Designing a minibinder against Immunity protein 26

The target is Immunity protein 26, from Pseudomonadota: MRRKQKIEVVQAFEPSRKHIRAGDVFIYRMSNGLDYYGLVAKHKFDLGGFKNCLLLYFFDATAQDVEINELSVRKHGLLFAPTLGGSECWREGYFSTLRRVELTGEMVYPNHYFKYPQGIADENINLVDKPDPSIPIGYAAYPVGLTLLDYIEDSLN

The starting binder has 63 residues: GLLDLVESVDVVREEGRMAVLEVRIEGGPVPVPVLKRVLRDPDKLREVVEDAVEYILEQLRKQ

Predicted structure:
Amino acid sequence: MRRKQKIEVVQAFEPSRKHIRAGDVFIYRMSNGLDYYGLVAKHKFDLGGFKNCLLLYFFDATAQDVEINELSVRKHGLLFAPTLGGSECWREGYFSTLRRVELTGEMVYPNHYFKYPQGIADENINLVDKPDPSIPIGYAAYPVGLTLLDYIEDSLN
Amino acid sequence: GLLDLVESVDVVREEGRMAVLEVRIEGGPVPVPVLKRVLRDPDKLREVVEDAVEYILEQLRKQ
Repeated sequence: MRRKQKIEVVQAFEPSRKHIRAGDVFIYRMSNGLDYYGLVAKHKFDLGGFKNCLLLYFFDATAQDVEINELSVRKHGLLFAPTLGGSECWREGYFSTLRRVELTGEMVYPNHYFKYPQGIADENINLVDKPDPSIPIGYAAYPVGLTLLDYIEDSLN
Repeated sequence: GLLDLVESVDVVREEGRMAVLEVRIEGGPVPVPVLKRVLRDPDKLREVVEDAVEYILEQLRKQ
């Protein structure tokens, strides 16, 4: 039996310094040839001491199988919880924006929650005793550099 | 280099396969979420710490 080869995110696209905004749908290409969707759910997003961040979704959905207008957090889910980010993966040619869409209730969660040492908090840093269990809980932390590529690869291998 | 600016690097939280790494320089700490296997990979860990320093410095320039 052949040894299973890990798939990696490929540096497949032109580096971009274009402004990134909420509603941007992007792709990243895995070494097996599949393009996965991401979405910029928020921009200019502040979470406590983190200022002017992106809030990013990484759908469990490929461009080969799913059209942009079909993307749904309930149908497809996310590879991992919504996470803070910046422009590094676009500037390095790993992410490529396809187009900007109007965000719908199917595409985004109505609320976002983040783990803190004191408990789970909402976007305003208010602790929440019983967050909606259908909404994944992220980390109150910033994946610097190209750390997001590690998350993607961990999820897809 | 960038590592000379680092006052401390601490693992401040671990859950499942993830850890939160706190990189501290003058100007404040930045918590960075990493896969736990990064903590056992010296080259990747160095990259994360250097990227965290660059992130902090960039935030300070913006004021």

The site is mostly loop: the target's Y139 through G145, plus F50 and P117. Strand residues K115 and Y116 flank it, as does a helical stretch carrying T147, D150, Y151 and D154. The binder meets this surface mainly with three strands and its second helix. Apart from the target's F50, residues numbered 63 or below are the binder's.

All structures and binding effects here are computed predictions, not measurements. Each candidate is compared with the reference, the best design so far, and its edits carry forward only if it does better.

The first candidate, E15T/V30I, is predicted to engage the target less strongly than the reference. In the first strand, E15 forms a salt bridge with the target's K115, while V30 in the third only grazes F50 and Y142. The candidate cannot be placed reliably, so its contacts are unknown, but threonine has no charge to keep that bridge.

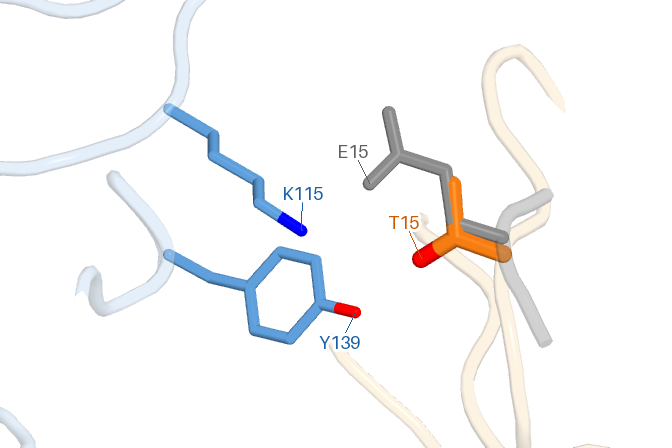
E15T near the target's K115 and Y139, with the candidate laid onto the earlier pose, the old side chain gray, the new one orange and target residues blue. In every panel, a dashed line is a polar contact in that particular model; only those that persist from model to model count as bonds in the text.

R13K/P33Q/L35Q is a worse binder in the prediction, again with an uncertain pose. R13 had hydrogen-bonded to the target's Y116 backbone. In the third strand, P33 had nestled among A141, Y142, P143 and Y151, and L35 had rested against D150 and D154. Polar, flexible glutamines may fit there less snugly.

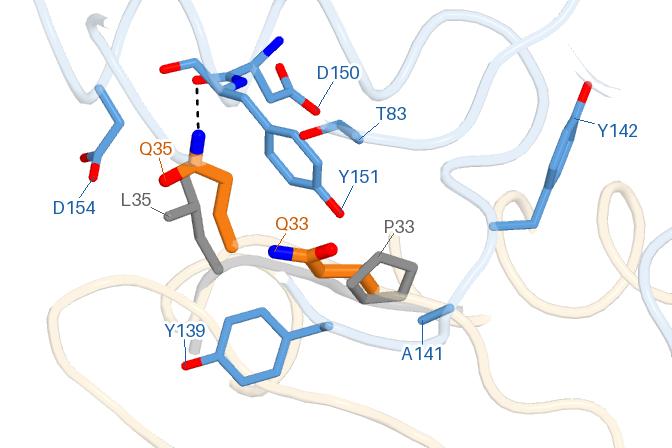
P33Q and L35Q with target residues including A141, Y142, D150, Y151 and D154.

M18L/Y55E likely disfavors complex formation, and no dependable pose emerges. M18, in the second strand, had lain against the target's Y139 and Y151, and Y55, in the second helix, against Y142 and V144. Glutamate is plausibly a poor substitute for a ring on that nonpolar surface, though M18L may contribute too.

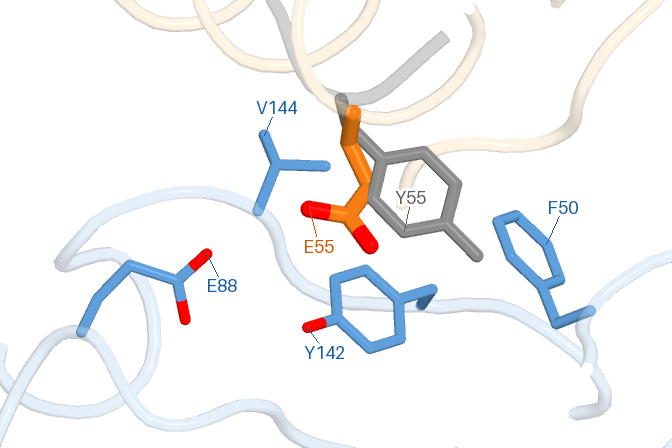
Y55E with the target's F50, E88, Y142 and V144.

E15P/V34D/A52S is expected to bind far less strongly, and its position is unresolved. Proline removes the charge that paired with the target's K115 and can distort a strand. The other edits add polarity where V34 brushed Y151 and A52 touched V144. Any of these could be responsible.

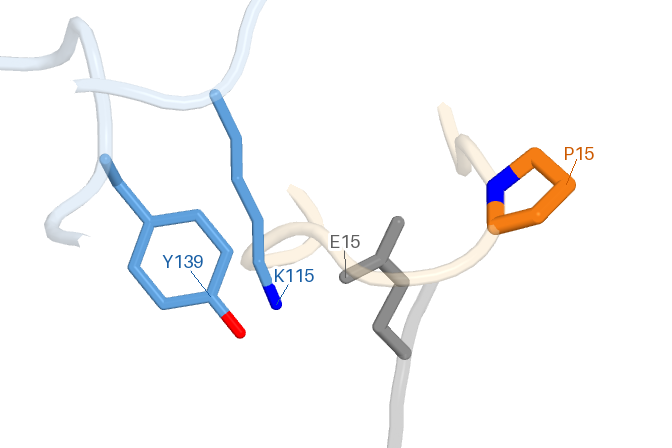
E15P near the target's K115 and Y139, with the candidate laid onto the earlier pose.

E7Q/L60Q makes a better predicted binder and becomes the reference. Neither position, in the first strand and second helix respectively, holds a consistent contact with the target before or after, so the contacts do not explain the gain.

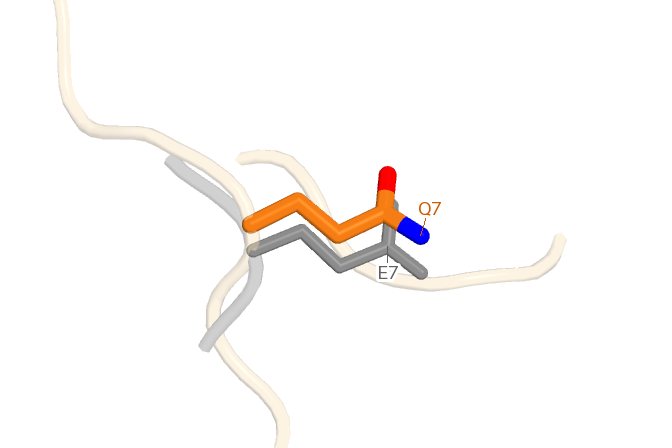
E7Q, with no target residue near enough to draw.

R13I/D51S is predicted to favor complex formation by a wide margin, and both edits carry forward. Where R13 offered a hydrogen bond to the target's Y116 backbone, I13 settles against K115, Y116, P117 and Y139. In the second helix, S51 keeps the aspartate's contact with V144 but not G145. The binder's V12, V20 and L35 also gain contacts with P117, A141 and Y151, respectively.

Isoleucine suits both a strand and a patch rich in rings, while serine removes a charge beside a valine. Either or both could account for the gain.

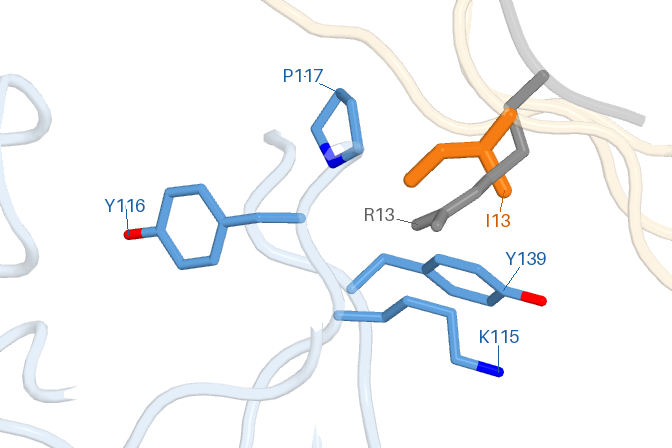
R13I with the target's K115, Y116, P117 and Y139.

R17K/P29S/S51L engages the target more strongly in the model and becomes the reference. In its loop, K17 keeps the salt bridge to the target's D154, and position 29 still has no lasting contact. L51 reaches both V144 and G145, although the binder's V30, L35 and A52 loosen from F50, Y151 and V144, respectively. With contacts both gained and lost, no single edit can take the credit.

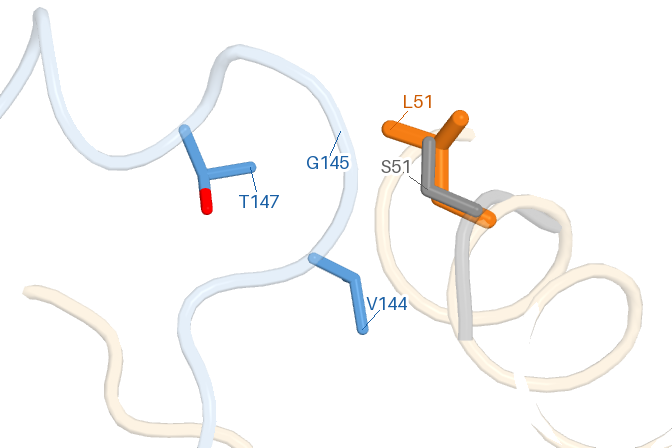
S51L with the target's V144, G145 and T147.

V34L/L35F is a worse predicted binder. Position 34 loses its faint contact with the target's Y151, and F35 leans on Y151 and D154 where leucine met D150 and D154. V30 gains V144, but the K17 salt bridge, the P33 backbone hydrogen bond to Y151 and the L51 contact with G145 all disappear. The larger side chains may be nudging the binder out of position.

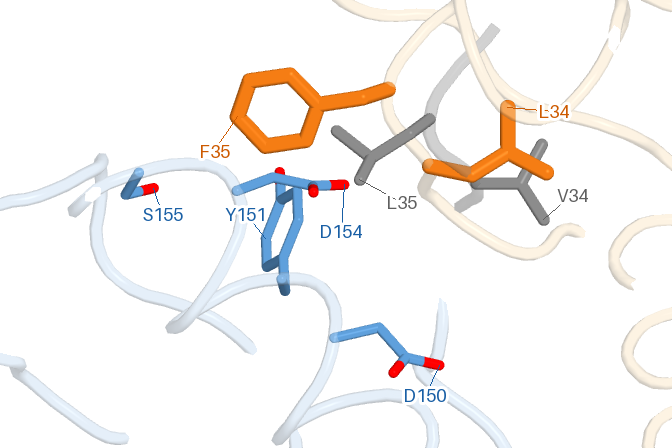
L35F and V34L with the target's D150, Y151, D154 and S155.

L35K/L51F/Y55L likely disfavors complex formation heavily. K35 forms a salt bridge with the target's D154, but it lets go of D150, and K17 loses its own bridge. F51 touches the same residues as leucine did, while L55 keeps Y142 and loses V144. The new charge pair seems merely to replace an old one as the surrounding fit deteriorates.

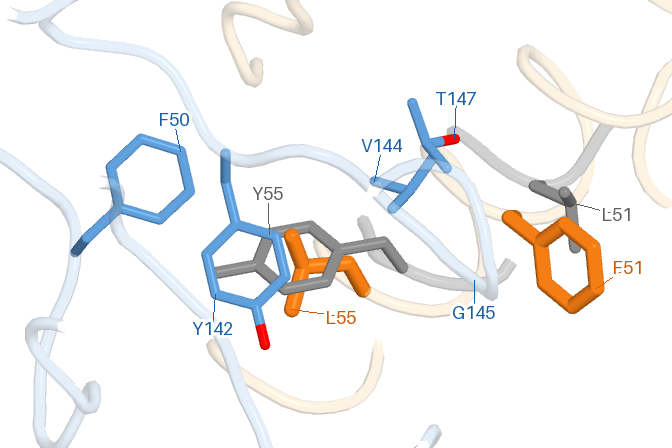
L51F and Y55L with the target's F50, Y142, V144, G145 and T147.

I13R/E15L is predicted to engage the target far less strongly, with no trustworthy pose. It gives up the isoleucine seated among the target's K115, Y116, P117 and Y139. It also removes E15, which in this reference both pairs with K115 and hydrogen-bonds to Y139. Together the edits probably unseat the first strand.

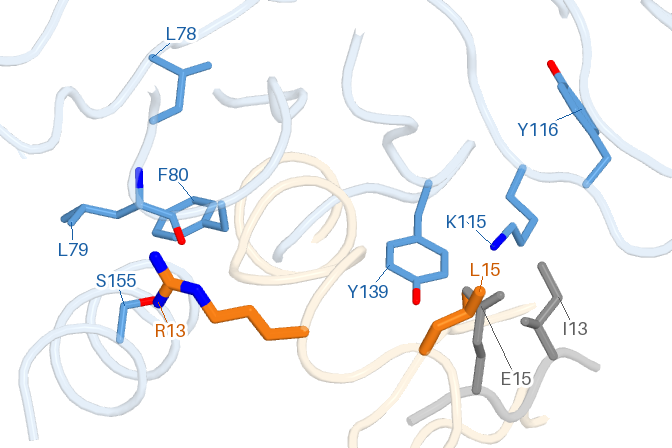
I13R and E15L, laid onto the earlier pose, with target residues including K115, Y116 and Y139.

L35V/A52L is modelled as a far worse binder. V35 still meets the target's D150 and D154, and L52 presses on V144, which alanine only skimmed. Yet K17 loses its bridge, V20 leaves A141 and V32 leaves V144. Extra bulk at 52 may prop the surfaces apart, though the shorter side chain at 35 could also matter.

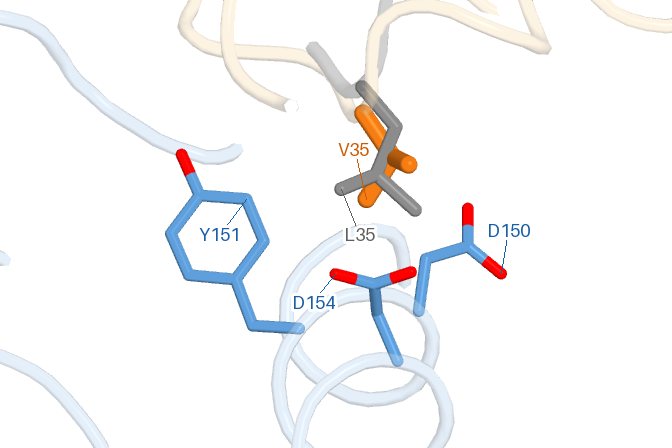
L35V with the target's D150, Y151 and D154.

K17R/A52V likely disfavors complex formation. Arginine preserves the bridge to the target's D154. V52 makes firmer contact with V144, but V32 again loses that residue, and L51 slips off G145. Enlarging position 52 appears to come at its neighbors' expense.

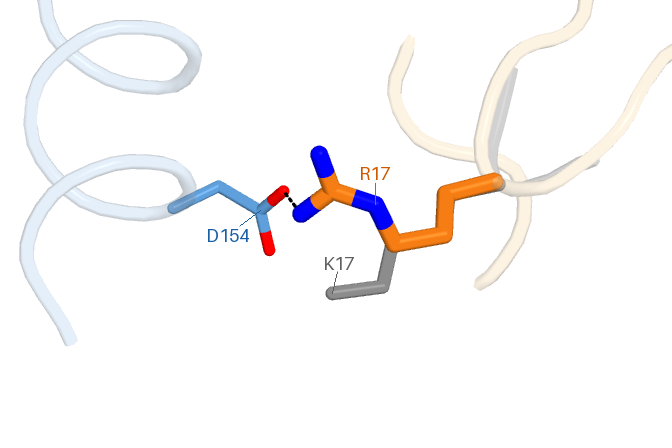
K17R with the target's D154.

K17R/L51A is predicted to bind about as strongly as the reference, which stays in place. R17 holds the bridge to the target's D154, and A51 touches V144 without reaching G145. Unless the edits offset each other, both are tolerated, which points to A52V as the previous candidate's problem and suggests the G145 contact is dispensable.

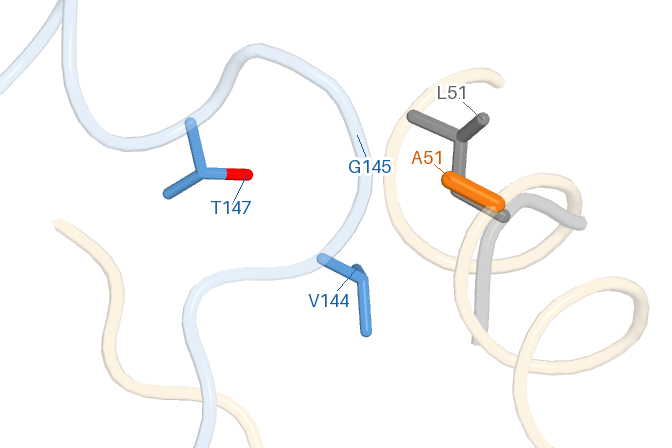
L51A with the target's V144, G145 and T147.

E15D/Y55W is about as good a binder in the prediction, and is not carried forward. D15 retains the salt bridge to the target's K115 and the hydrogen bond to Y139, and also rests against that tyrosine. W55 covers Y142 and V144 as Y55 did. An acid and an aromatic ring seem to be what count here, with some freedom in size.

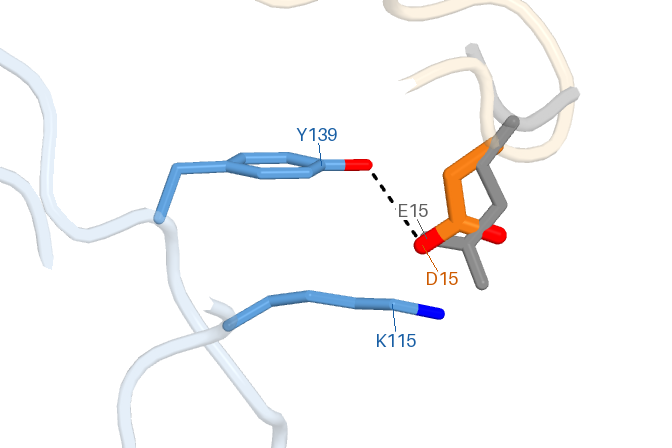
E15D with the target's K115 and Y139.

L51Y/A52I is expected to disfavor complex formation sharply. I52 sits more firmly on the target's V144 than alanine did, but Y51 hardly reaches it and loses G145. As with the earlier aromatic at 51 and the larger residues at 52, this face of the helix may lack room for the bulk.

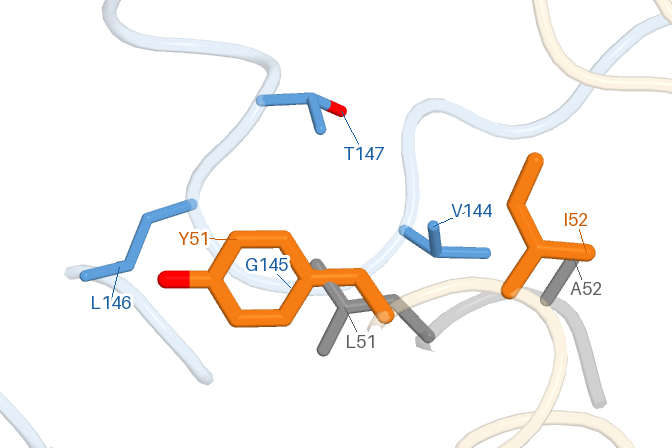
L51Y and A52I with the target's V144, G145, L146 and T147.

V12Y/I13H/E15L engages the target less strongly in the model. Y12 and H13 abandon the contacts that valine and isoleucine made around the target's P117, and L15 loses K115 and only brushes Y139. The binder's E14 moves against Y139 while V20 leaves it, suggesting that the first strand has shifted off its patch.

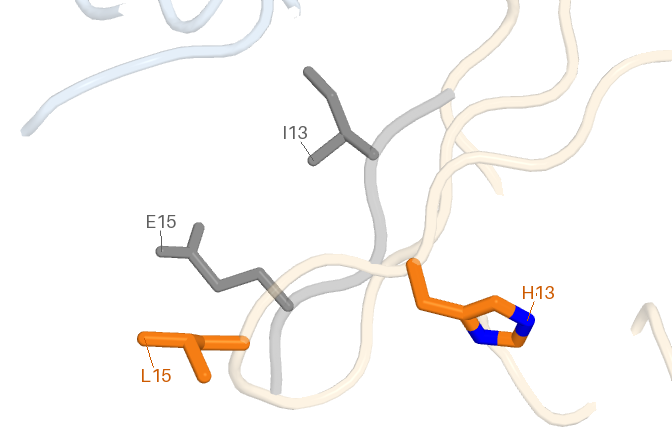
I13H and E15L, with the old binder laid onto the new pose and no target residue near enough to draw.

E15R/K17S/P31R is a worse predicted binder. R15 contacts the target's I137 and Y139, hydrogen-bonding to the backbone of the former and to the latter. R31 keeps proline's contacts with F50 and A141 and its backbone pairing with Y142, and adds a hydrogen bond to the A140 backbone. But the salt bridges from 15 to K115 and from 17 to D154 are gone, and the new bonds apparently do not make up for them.

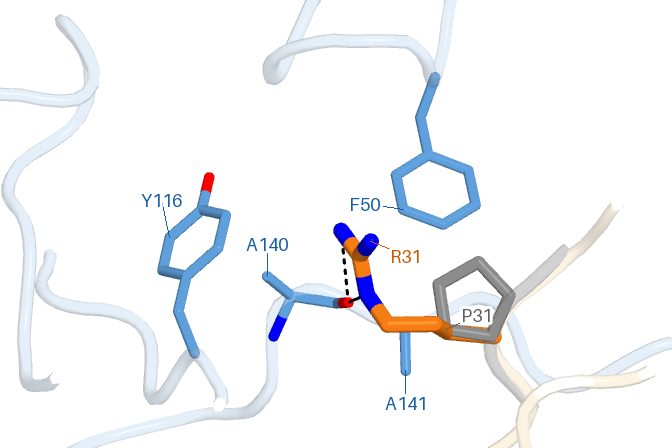
P31R with the target's F50, Y116, A140 and A141.

The best design overall carries E7Q/R13I/R17K/P29S/D51L/L60Q. It is predicted to bind far better than the start, with a confidently modelled interface: GLLDLVQSVDVVIEEGKMAVLEVRIEGGSVPVPVLKRVLRDPDKLREVVELAVEYILEQQRKQ

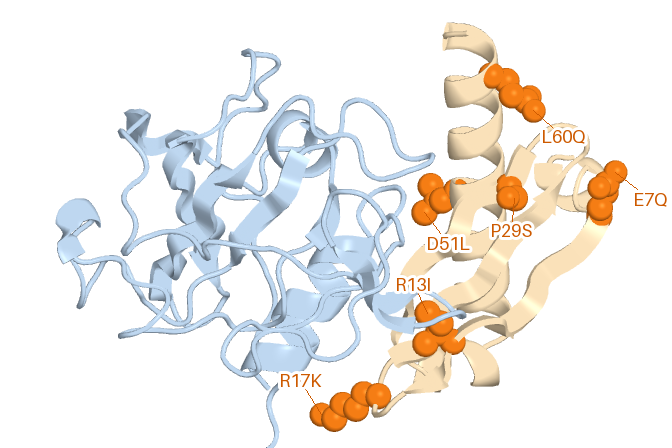
The final complex, with the target pale blue, the binder pale orange and side chains that differ from the start as orange spheres.

Since every candidate combines edits, the preferences at single positions are inferences. On the binder's first strand, the predictions favor V12 and I13 against the target's P117 patch, with an acid at 15 to meet K115 and Y139. M18 and V20 cover Y139 from the second strand. P31, V32 and P33 follow the target's loop from A141 to V144, with backbone hydrogen bonds to Y142 and Y151.

At the target's acidic helix, the predictions favor lysine or arginine at 17, alongside the unedited bridges from R37 to D154 and K44 to D150, and leucine at 35. Around V144, they favor leucine or alanine at 51, alanine at 52 and tyrosine or tryptophan at 55.

The changes to avoid are those that recur in weaker predicted binders: losing the acid at 15, replacing I13 or L35, putting a ring at 51, enlarging 52 or removing the ring at 55. In these models, a new contact is seldom worth having if it displaces those already there.